Engineer: The target is an HTH arsR-type domain-containing protein from Pseudomonadota.
Target sequence: MVKYPASQLDRTFSALVDPTRRAILARLEREPGLSVTEIARPLPLKLPAVMKHLDVLSDAGLIARTKSGRTVSVELVAGPMEEAMAWLRRYERFWSASLDRLADLVEGEEG
Starting binder, the first parent sequence: SEKLDEAIEILKEIKEKVSKQNGEGKEEAKELLDLMIKKVERYKNGEIERTEATGKVALNLILVNDFISKELQEYFSEKSDEIMDLIRS

Predicted complex (target, then binder):
């Protein structure tokens, strides 16, 4: 079975459905530039599990990791979130407009 | 601009409602809302680009939802849409 690759938008939404990943993002917004170790410390997870979460966030383009010596710091990247919200808003307007046109057709058809 | 001022006022209204809720998350939500207000102010002043402002506000609006009561979530959802319209226009 042929499967189409996930879009950047799909990866962004998939990354955001997990509450642990949202907690990581909220913390990075409040405290920019934390190390991987600092991110992991308060979480009830072992480091490999935290790294998998960070991999998912990185693949979605929501974070960037920078290595300096032995330290890996993590930064938020805002662009993918703006695109996700733009898509949701275009979809909502499309749906709302289609409902309005249908209502107009039903009500105005009596002419 | 007037639209960015209106977005800031809505964020402040949300912050007031959050301040009155009980339970965990109140302080986290207020902090994220303050960061959003600051980002919109910086965009209004030309200090950051539009993409940075809209991306950060959009992310923080989603993150705030984890810290507010169910009673506020519908109100917050409606206001989030309005905020993004104002910032993008």
């Amino acid at each position: 079975m042929v499967k189409y690759p996930a879009s950047q938008l799909d990866r962004t939404f998939s990354a955001l459905v997990d509450p642990t990943r949202r907690a990581i993002l909220a913390r990075l917004e409040r405290e920019p530039g934390l190390s991987v170790t600092e991110i992991a410390r308060p979480l009830p997870l072992k480091l490999p599990a935290v790294m998998k979460h960070l991999d998912v966030l990185s693949d979605a383009g929501l974070i960037a990791r920078t290595k300096s010596g032995r330290t890996v710091s993590v930064e938020l990247v805002a662009g993918p979130m703006e695109e996700a919200m733009a898509w949701l808003r275009r979809y909502e307007r499309f749906w709302s407009a289609s409902l309005d046109r249908l209502a107009d057709l039903v009500e105005g058809e009596e002419g | 601009s007037e639209k960015l001022d209106e977005a800031i006022e809505i964020l402040k209204e949300i912050k007031e409602k959050v301040s009155k809720q009980n339970g965990e998350g109140k302080e986290e939500a207020k902090e994220l809302l303050d960061l959003m207000i600051k980002k919109v102010e910086r965009y209004k002043n030309g200090e950051i680009e539009r993409t940075e402002a809209t991306g950060k506000v959009a992310l923080n609006l989603i993150l705030v939802n984890d810290f507010i009561s169910k009673e506020l979530q519908e109100y917050f959802s409606e206001k989030s849409d309005e905020i993004m319209d104002l910032i993008r226009s």
Every structure and every change in binding discussed here is computed; none has been measured. The first design carries two substitutions in the binder's helix 3, T54V and L63A. Would they be a step backward for this binder?

Analyst: No, more like standing still: predicted binding is about the same, so the parent sequence stays. Thr54 gives up a hydroxyl for a greasy side chain of similar size, while Leu63 shrinks to a methyl group. The model has no reliable placement for the binder before or after, so no contacts can explain the result, and the two effects can't be separated.

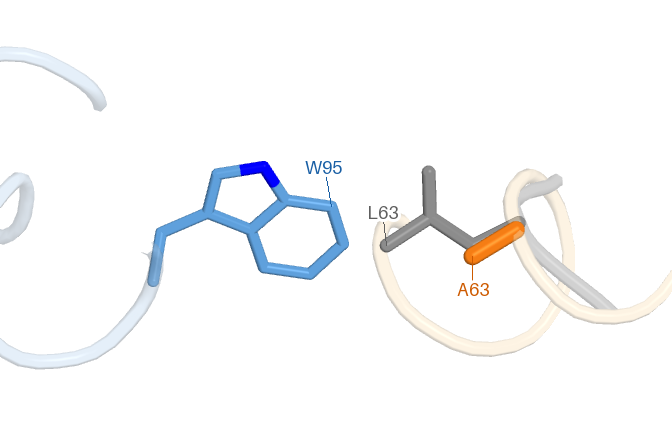
L63A up close, with the old side chain in gray, the new one in orange and the target's Trp95 in blue; the old binder is laid onto the new pose. Only one of the repeated predictions is pictured each time, with dashes for its possible hydrogen bonds; the description keeps to bonds found in a majority of the models.

Engineer: Next is L59M, also in helix 3. Does it undermine what the parent sequence already does against the target?

Analyst: Yes, it is predicted to weaken binding, and the parent sequence is kept. Both side chains are hydrophobic, but methionine is longer and more flexible than branched leucine. With no dependable pose for either version, the contacts can't say why leucine is preferred.

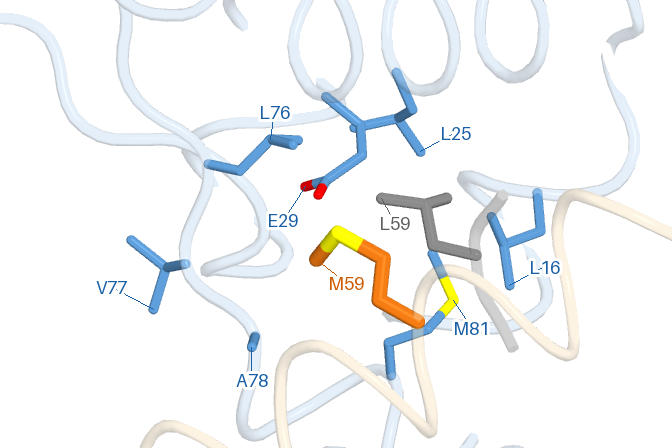
L59M up close, with the target's Leu16, Leu25, Glu29, Leu76, Val77, Ala78 and Met81 drawn.

Engineer: A58P puts a proline into the same helix. Would it help or hurt the interaction with the target?

Analyst: Hurt, according to the prediction, so Ala58 stays. Proline usually disrupts the middle of a helix, and a distorted helix 3 is a plausible cause. That is an inference from general chemistry, since neither version is placed confidently on the target.

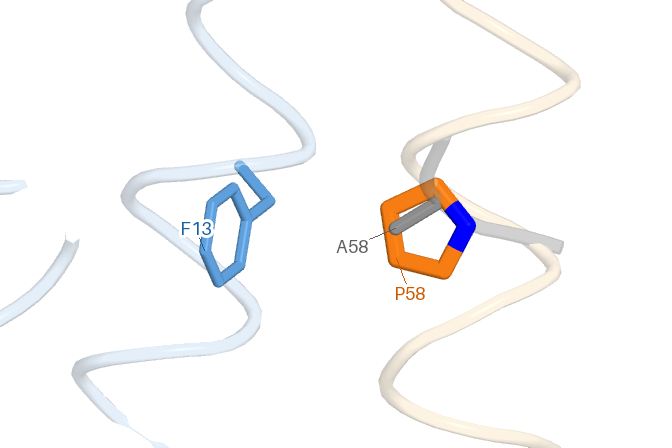
A58P up close, with the target's Phe13 drawn and the old binder laid onto the new pose.

Engineer: Then a pair: L35K in helix 2 and T51V in helix 3. Does this design leave binding intact?

Analyst: Yes, essentially untouched in the prediction, and the parent sequence carries on. Position 35 swaps a hydrophobic side chain for a positive charge, and position 51 swaps a hydroxyl for a methyl. The binder still has no trustworthy placement, so we can't tell whether both changes are neutral or whether they offset each other.

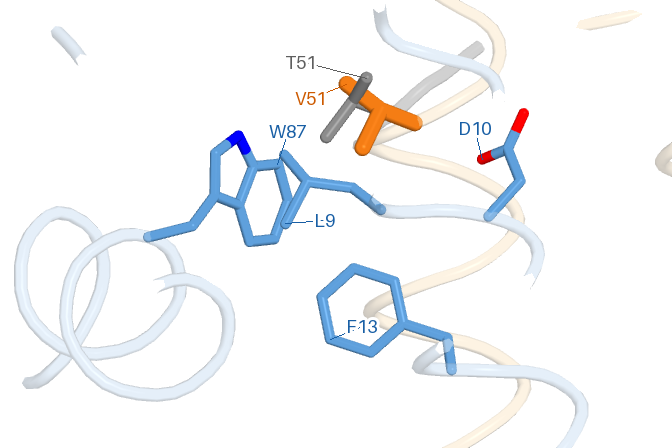
T51V up close, with the target's Leu9, Asp10, Phe13 and Trp87 drawn and the old binder laid onto the new pose.

Engineer: Position 35 again, this time as L35Y, together with L63N in helix 3. Would that be a step backward?

Analyst: Yes, predicted binding worsens, and both leucines stay. Tyrosine brings a large ring with a polar hydroxyl, and asparagine makes position 63 polar. Losing greasy surface at 63 may matter, but the substitutions came together and no reliable contacts exist to divide the blame.

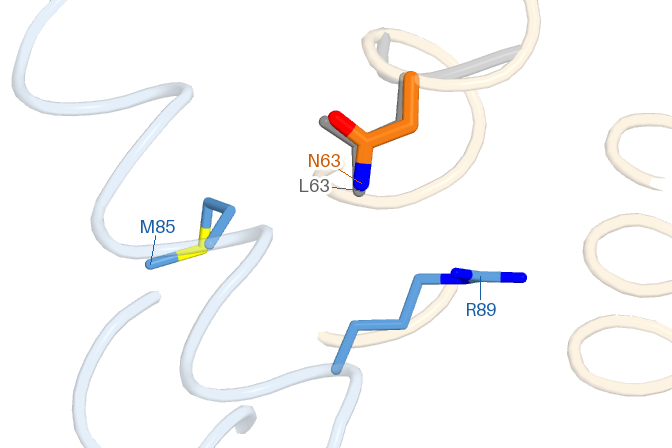
L63N up close, with the target's Met85 and Arg89 drawn and the old binder laid onto the new pose.

Engineer: What about L35F with D85Q, the second of these in helix 4? Do they undermine what the parent sequence does well?

Analyst: No, the design is predicted to keep pace, without a gain that would replace the parent. Phenylalanine keeps position 35 hydrophobic but makes it bulkier; glutamine removes the negative charge at 85. Once more, the unsettled pose leaves the result unexplained.

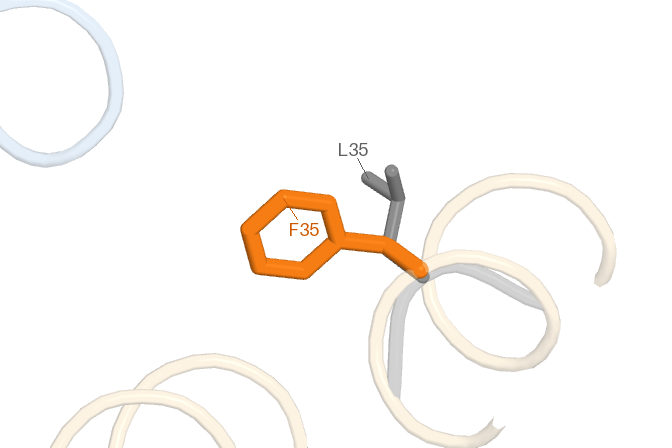
L35F up close, with the old binder laid onto the new pose; no target residue is close enough to be drawn.

Engineer: R88E reverses a charge in the loop near the binder's C-terminal end. Would it help or hurt?

Analyst: Help: predicted binding improves, and Glu88 joins the parent sequence. In the new model it forms a salt bridge with the target's Arg89. A negative side chain suits that arginine, whereas the original arginine would have carried the same charge as its neighbor. Where Arg88 sat before is not known with confidence, so this remains an inference.

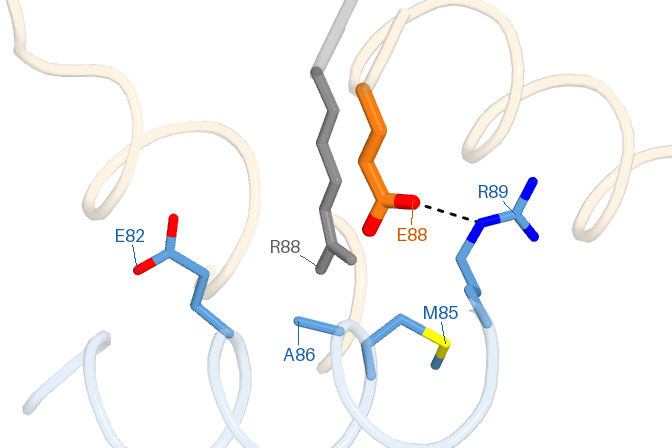
R88E up close, with the target's Glu82, Met85, Ala86 and Arg89 drawn.

Engineer: With Glu88 in place, the next design combines T51R and A58F in helix 3. Does it leave binding intact?

Analyst: Yes, and it is predicted to improve it, so both substitutions are carried forward. Thr51 lies against the target's Ala78 and Glu82, with a hydrogen bond to Glu82; Arg51 instead makes salt bridges with Glu82 and Glu83. Ala58 touches Met81 and Met85, and Phe58 reaches Leu88 as well. Positive charge facing two acids, and a larger hydrophobic surface, are both reasonable explanations. Still, the whole pose shifts and other contacts change, so neither substitution can claim the gain.

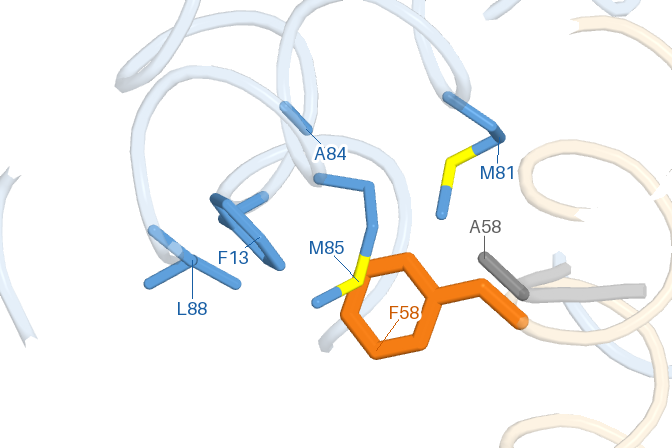
A58F up close, with the target's Phe13, Met81, Ala84, Met85 and Leu88 drawn.

Engineer: F67N replaces an aromatic ring with a polar side chain further along helix 3. Would that be a step backward?

Analyst: Yes, a large one: predicted binding falls far below the parent, which keeps Phe67. The phenylalanine rests against the target's Ala26. With asparagine, the model no longer finds a confident placement at all. Asparagine can't supply the same hydrophobic surface, which probably contributes to the loss.

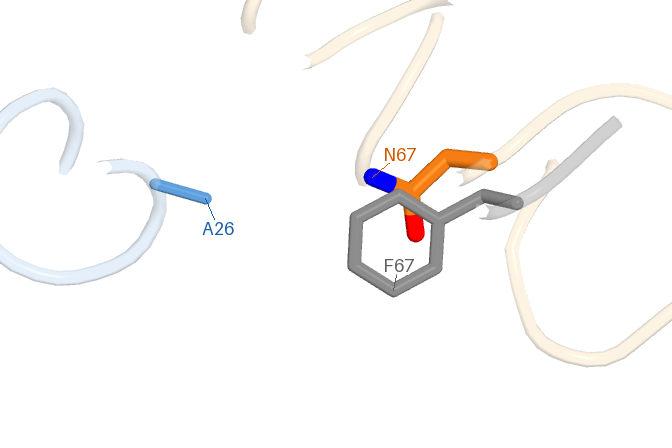
F67N up close, with the target's Ala26 drawn.

Engineer: K56R keeps the positive charge in helix 3 but changes the group that carries it. Does it undermine what the parent already does well?

Analyst: No, it builds on it. Binding is predicted to improve, and Arg56 enters the parent sequence. Lys56 has a salt bridge with the target's Glu29 and lies against Ala78; Arg56 keeps both and adds contact with Leu76. The larger arginine head group may account for that extra reach. The gain comes even though the binder's Leu32 loses its contact with Arg30 and Glu88 packs less closely on Arg89.

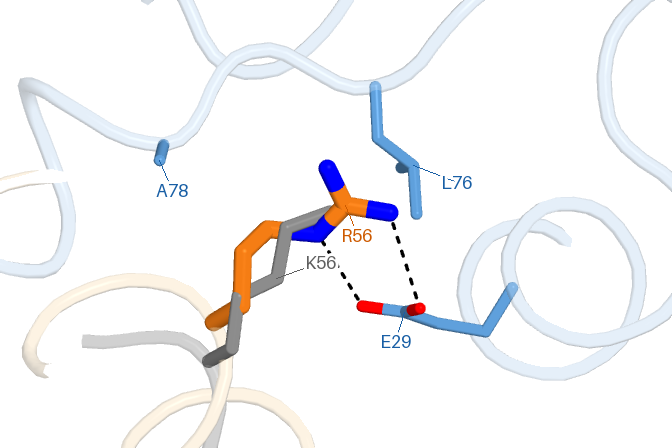
K56R up close, with the target's Glu29, Leu76 and Ala78 drawn.

Engineer: L35F returns, now paired with D66N in helix 3. Would this design help or hurt the interaction?

Analyst: Hurt, and badly, in the prediction; the parent sequence is unchanged. Leu35 sits against the target's Glu29 and Arg30, while Asp66 contacts Arg22 and forms a salt bridge with it. The new version has no dependable pose. Asparagine has no charge to offer Arg22, a likely part of the problem, but L35F came along too, so the loss can't be pinned on either one.

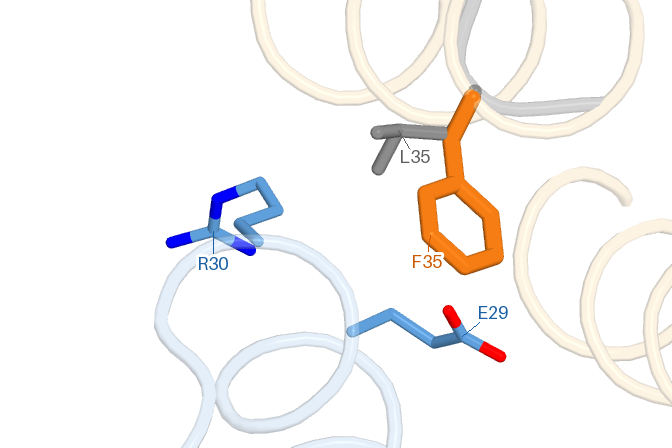
L35F up close, with the target's Glu29 and Arg30 drawn and the variant laid onto the earlier design's pose.

Engineer: M84Y puts an aromatic ring in helix 4. Does it leave binding intact?

Analyst: No, it is predicted to impair binding, so Met84 stays. Both side chains lie against the target's Met85 and Arg89, so the local contacts look alike. What changes is elsewhere: the binder's Arg51 loses its salt bridge with Glu82. That may be part of the cost, though the model doesn't show how the two are linked.

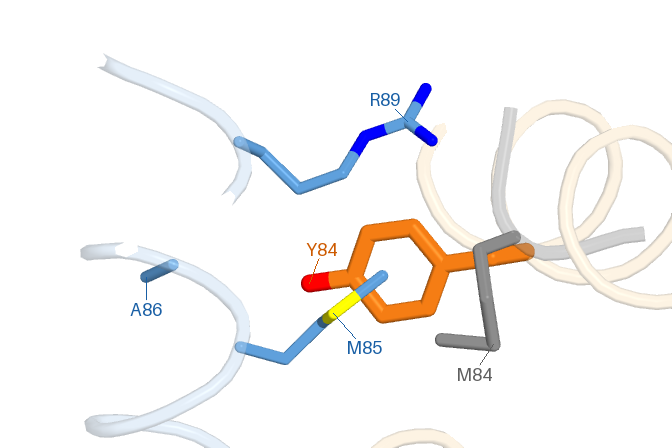
M84Y up close, with the target's Met85, Ala86 and Arg89 drawn.

Engineer: E52Y, in helix 3, trades a negative charge for a ring. Would it be a step backward?

Analyst: Yes, a severe one by prediction, and Glu52 is retained. That is surprising from the contacts alone, because Glu52 only grazes the target's Ala78. With tyrosine, the confident placement disappears. The bulkier side chain may not be tolerated there, but the contacts don't establish that.

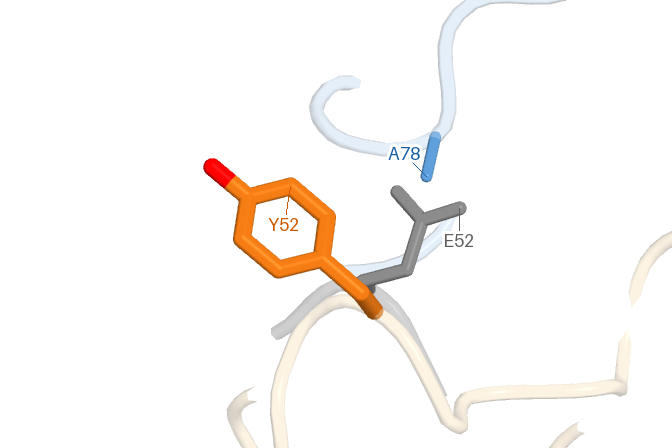
E52Y up close, with the target's Ala78 drawn and the variant laid onto the earlier design's pose.

Engineer: The next pair is R50Y in helix 3 and E88V in the C-terminal loop. The second gives up the charge gained earlier. Does the design undermine what the parent does well?

Analyst: No, it is predicted to bind better, and both substitutions are adopted. Arg50 has no lasting contact with the target, while Tyr50 lightly meets Glu82 and Met85. Glu88 packs on Met85 and bridges to Arg89; Val88 loses the salt bridge but lies against both residues. Hydrophobic valine is a natural match for Met85, which may help offset the lost charge pairing. How much each substitution contributes is unknown.

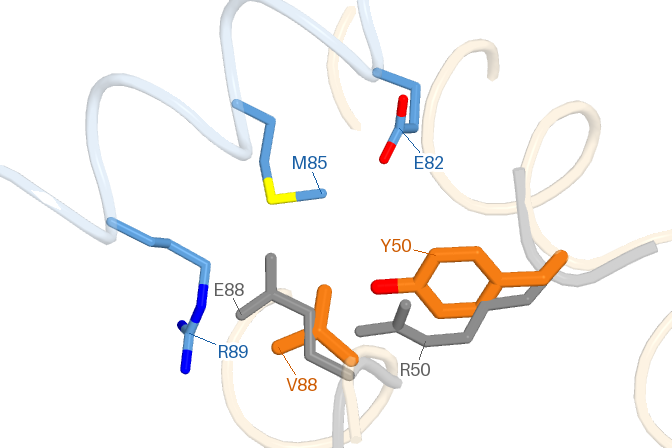
E88V and R50Y up close, with the target's Glu82, Met85 and Arg89 drawn.

Engineer: L35K comes back, now with E52D, which keeps the negative charge on a shorter side chain. Help or hurt?

Analyst: Hurt: predicted binding is worse, and the parent sequence stands. Leu35 lies against Glu29 and Arg30, but Lys35 keeps only the contact with Arg30, a residue of like charge. Asp52 grazes Ala78 just as Glu52 does. Leu32 gains contacts with Ala26 and Arg30, while Arg51 loses its salt bridge with Glu82. The poor match at 35 is a plausible factor, not an isolated one.

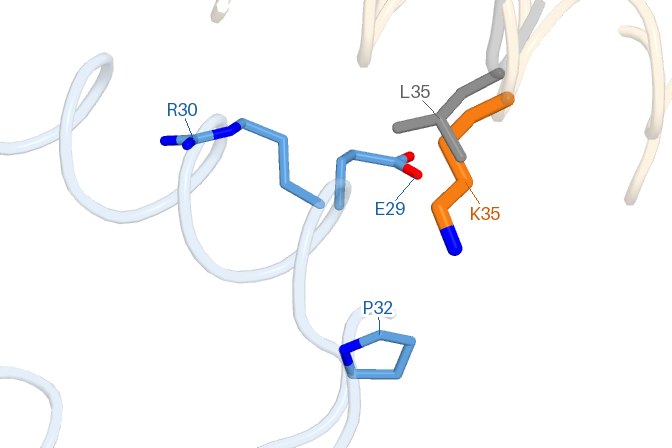
L35K up close, with the target's Glu29, Arg30 and Pro32 drawn.

Engineer: E27K and K30I both change charge in helix 2. Does this design leave binding intact?

Analyst: Yes, it is predicted to be nearly unchanged, so the parent sequence remains. Neither position has a steady contact with the target, before or after, which fits the small effect. The binder's Thr54 does lose its contact with Met85, apparently at little cost.

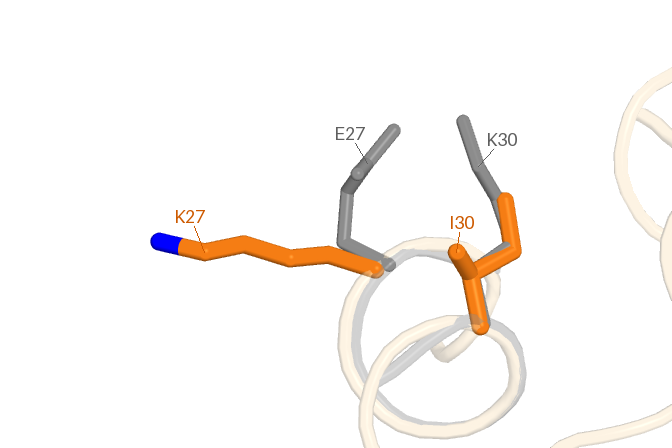
E27K and K30I up close, with the old binder laid onto the new pose; no target residue is close enough to be drawn.

Engineer: N22D adds a negative charge in a loop, and E71S removes one from helix 4. Would they be a step backward?

Analyst: No, the prediction is again level with the parent, which is kept. Both positions lack steady target contacts in either version, so there is little at the interface for these substitutions to alter directly.

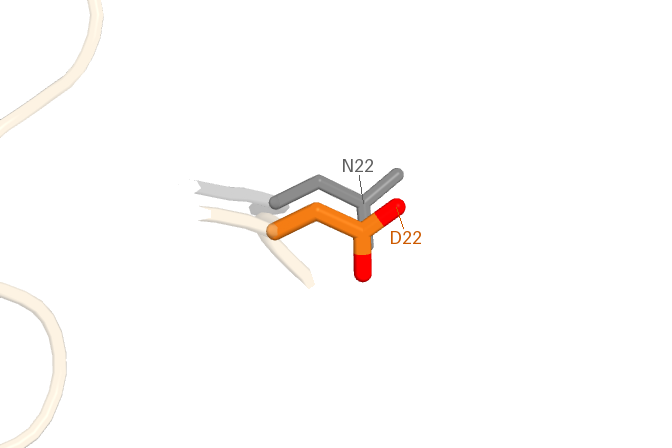
N22D up close; no target residue is close enough to be drawn.

Engineer: D5N in helix 1 comes with T54V, seen before in the starting binder. Do they undermine what the parent sequence does well?

Analyst: No, they are predicted to keep pace, and the parent sequence is retained. Position 5 has no steady contact either way. Thr54 packs on Met85, and Val54 reaches Glu82 too, but Val88 loses its own contact with Met85. That exchange may explain why the total barely moves.

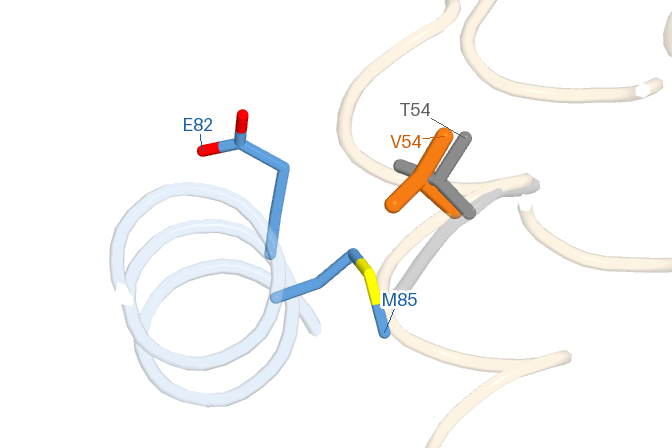
T54V up close, with the target's Glu82 and Met85 drawn.

Engineer: Which sequence stands as the overall best?

Analyst: The one adopted with R50Y and E88V. Relative to the starting binder it carries R50Y, T51R, K56R, A58F and R88V, and its predicted binding is far better.
Final binder: SEKLDEAIEILKEIKEKVSKQNGEGKEEAKELLDLMIKKVERYKNGEIEYREATGRVFLNLILVNDFISKELQEYFSEKSDEIMDLIVS

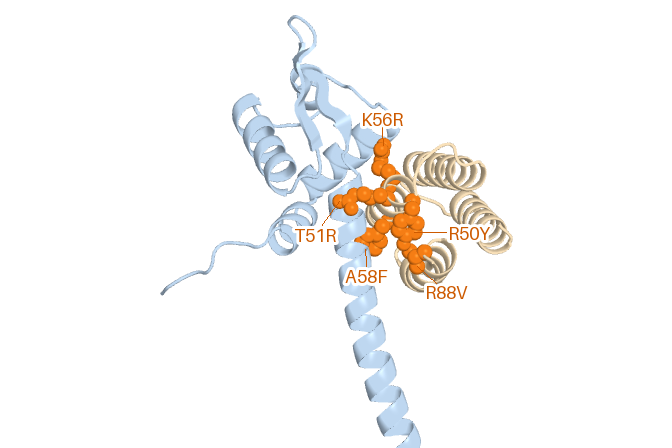
The whole final complex, with the target in pale blue, the binder in pale orange and the side chains that differ from the start as orange spheres.

Engineer: What does this target want from a binder?

Analyst: The predictions favor a helix 3 that alternates greasy contacts with well-placed charges. Phe58 covers the target's Met81, Ala84, Met85 and Leu88; Leu59 meets Leu76 and Met81; Leu63 fills in around Arg22, Leu25 and Ala26; and Phe67 reaches Ala26. These positions call for hydrophobic side chains. The clearest warnings are F67N, L59M and proline at 58, each tested alone. At 63, alanine was tolerated alongside T54V, while asparagine did worse alongside L35Y.

Charge should oppose charge. Arg51 faces Glu82 and Glu83, Arg56 pairs with Glu29, and Asp66 pairs with Arg22. Only the step from lysine to arginine at 56 was isolated; the evidence at 51 and 66 comes from paired substitutions. Asn60 also hydrogen-bonds to Glu29, though no substitution tested it.

Around the edges, leucine is the safest choice at 35: its replacements, always tested in pairs, never beat it. Met84 is favored over tyrosine, and Glu52 should not become tyrosine, even though its contact is slight. At 88, glutamate improved on arginine, and valine then did better still in company with Tyr50, so both charge pairing and hydrophobic contact can work beside Met85 and Arg89. Threonine and valine look interchangeable at 54. Positions without steady contact, such as 22, 27, 30 and 71, offer little predicted return.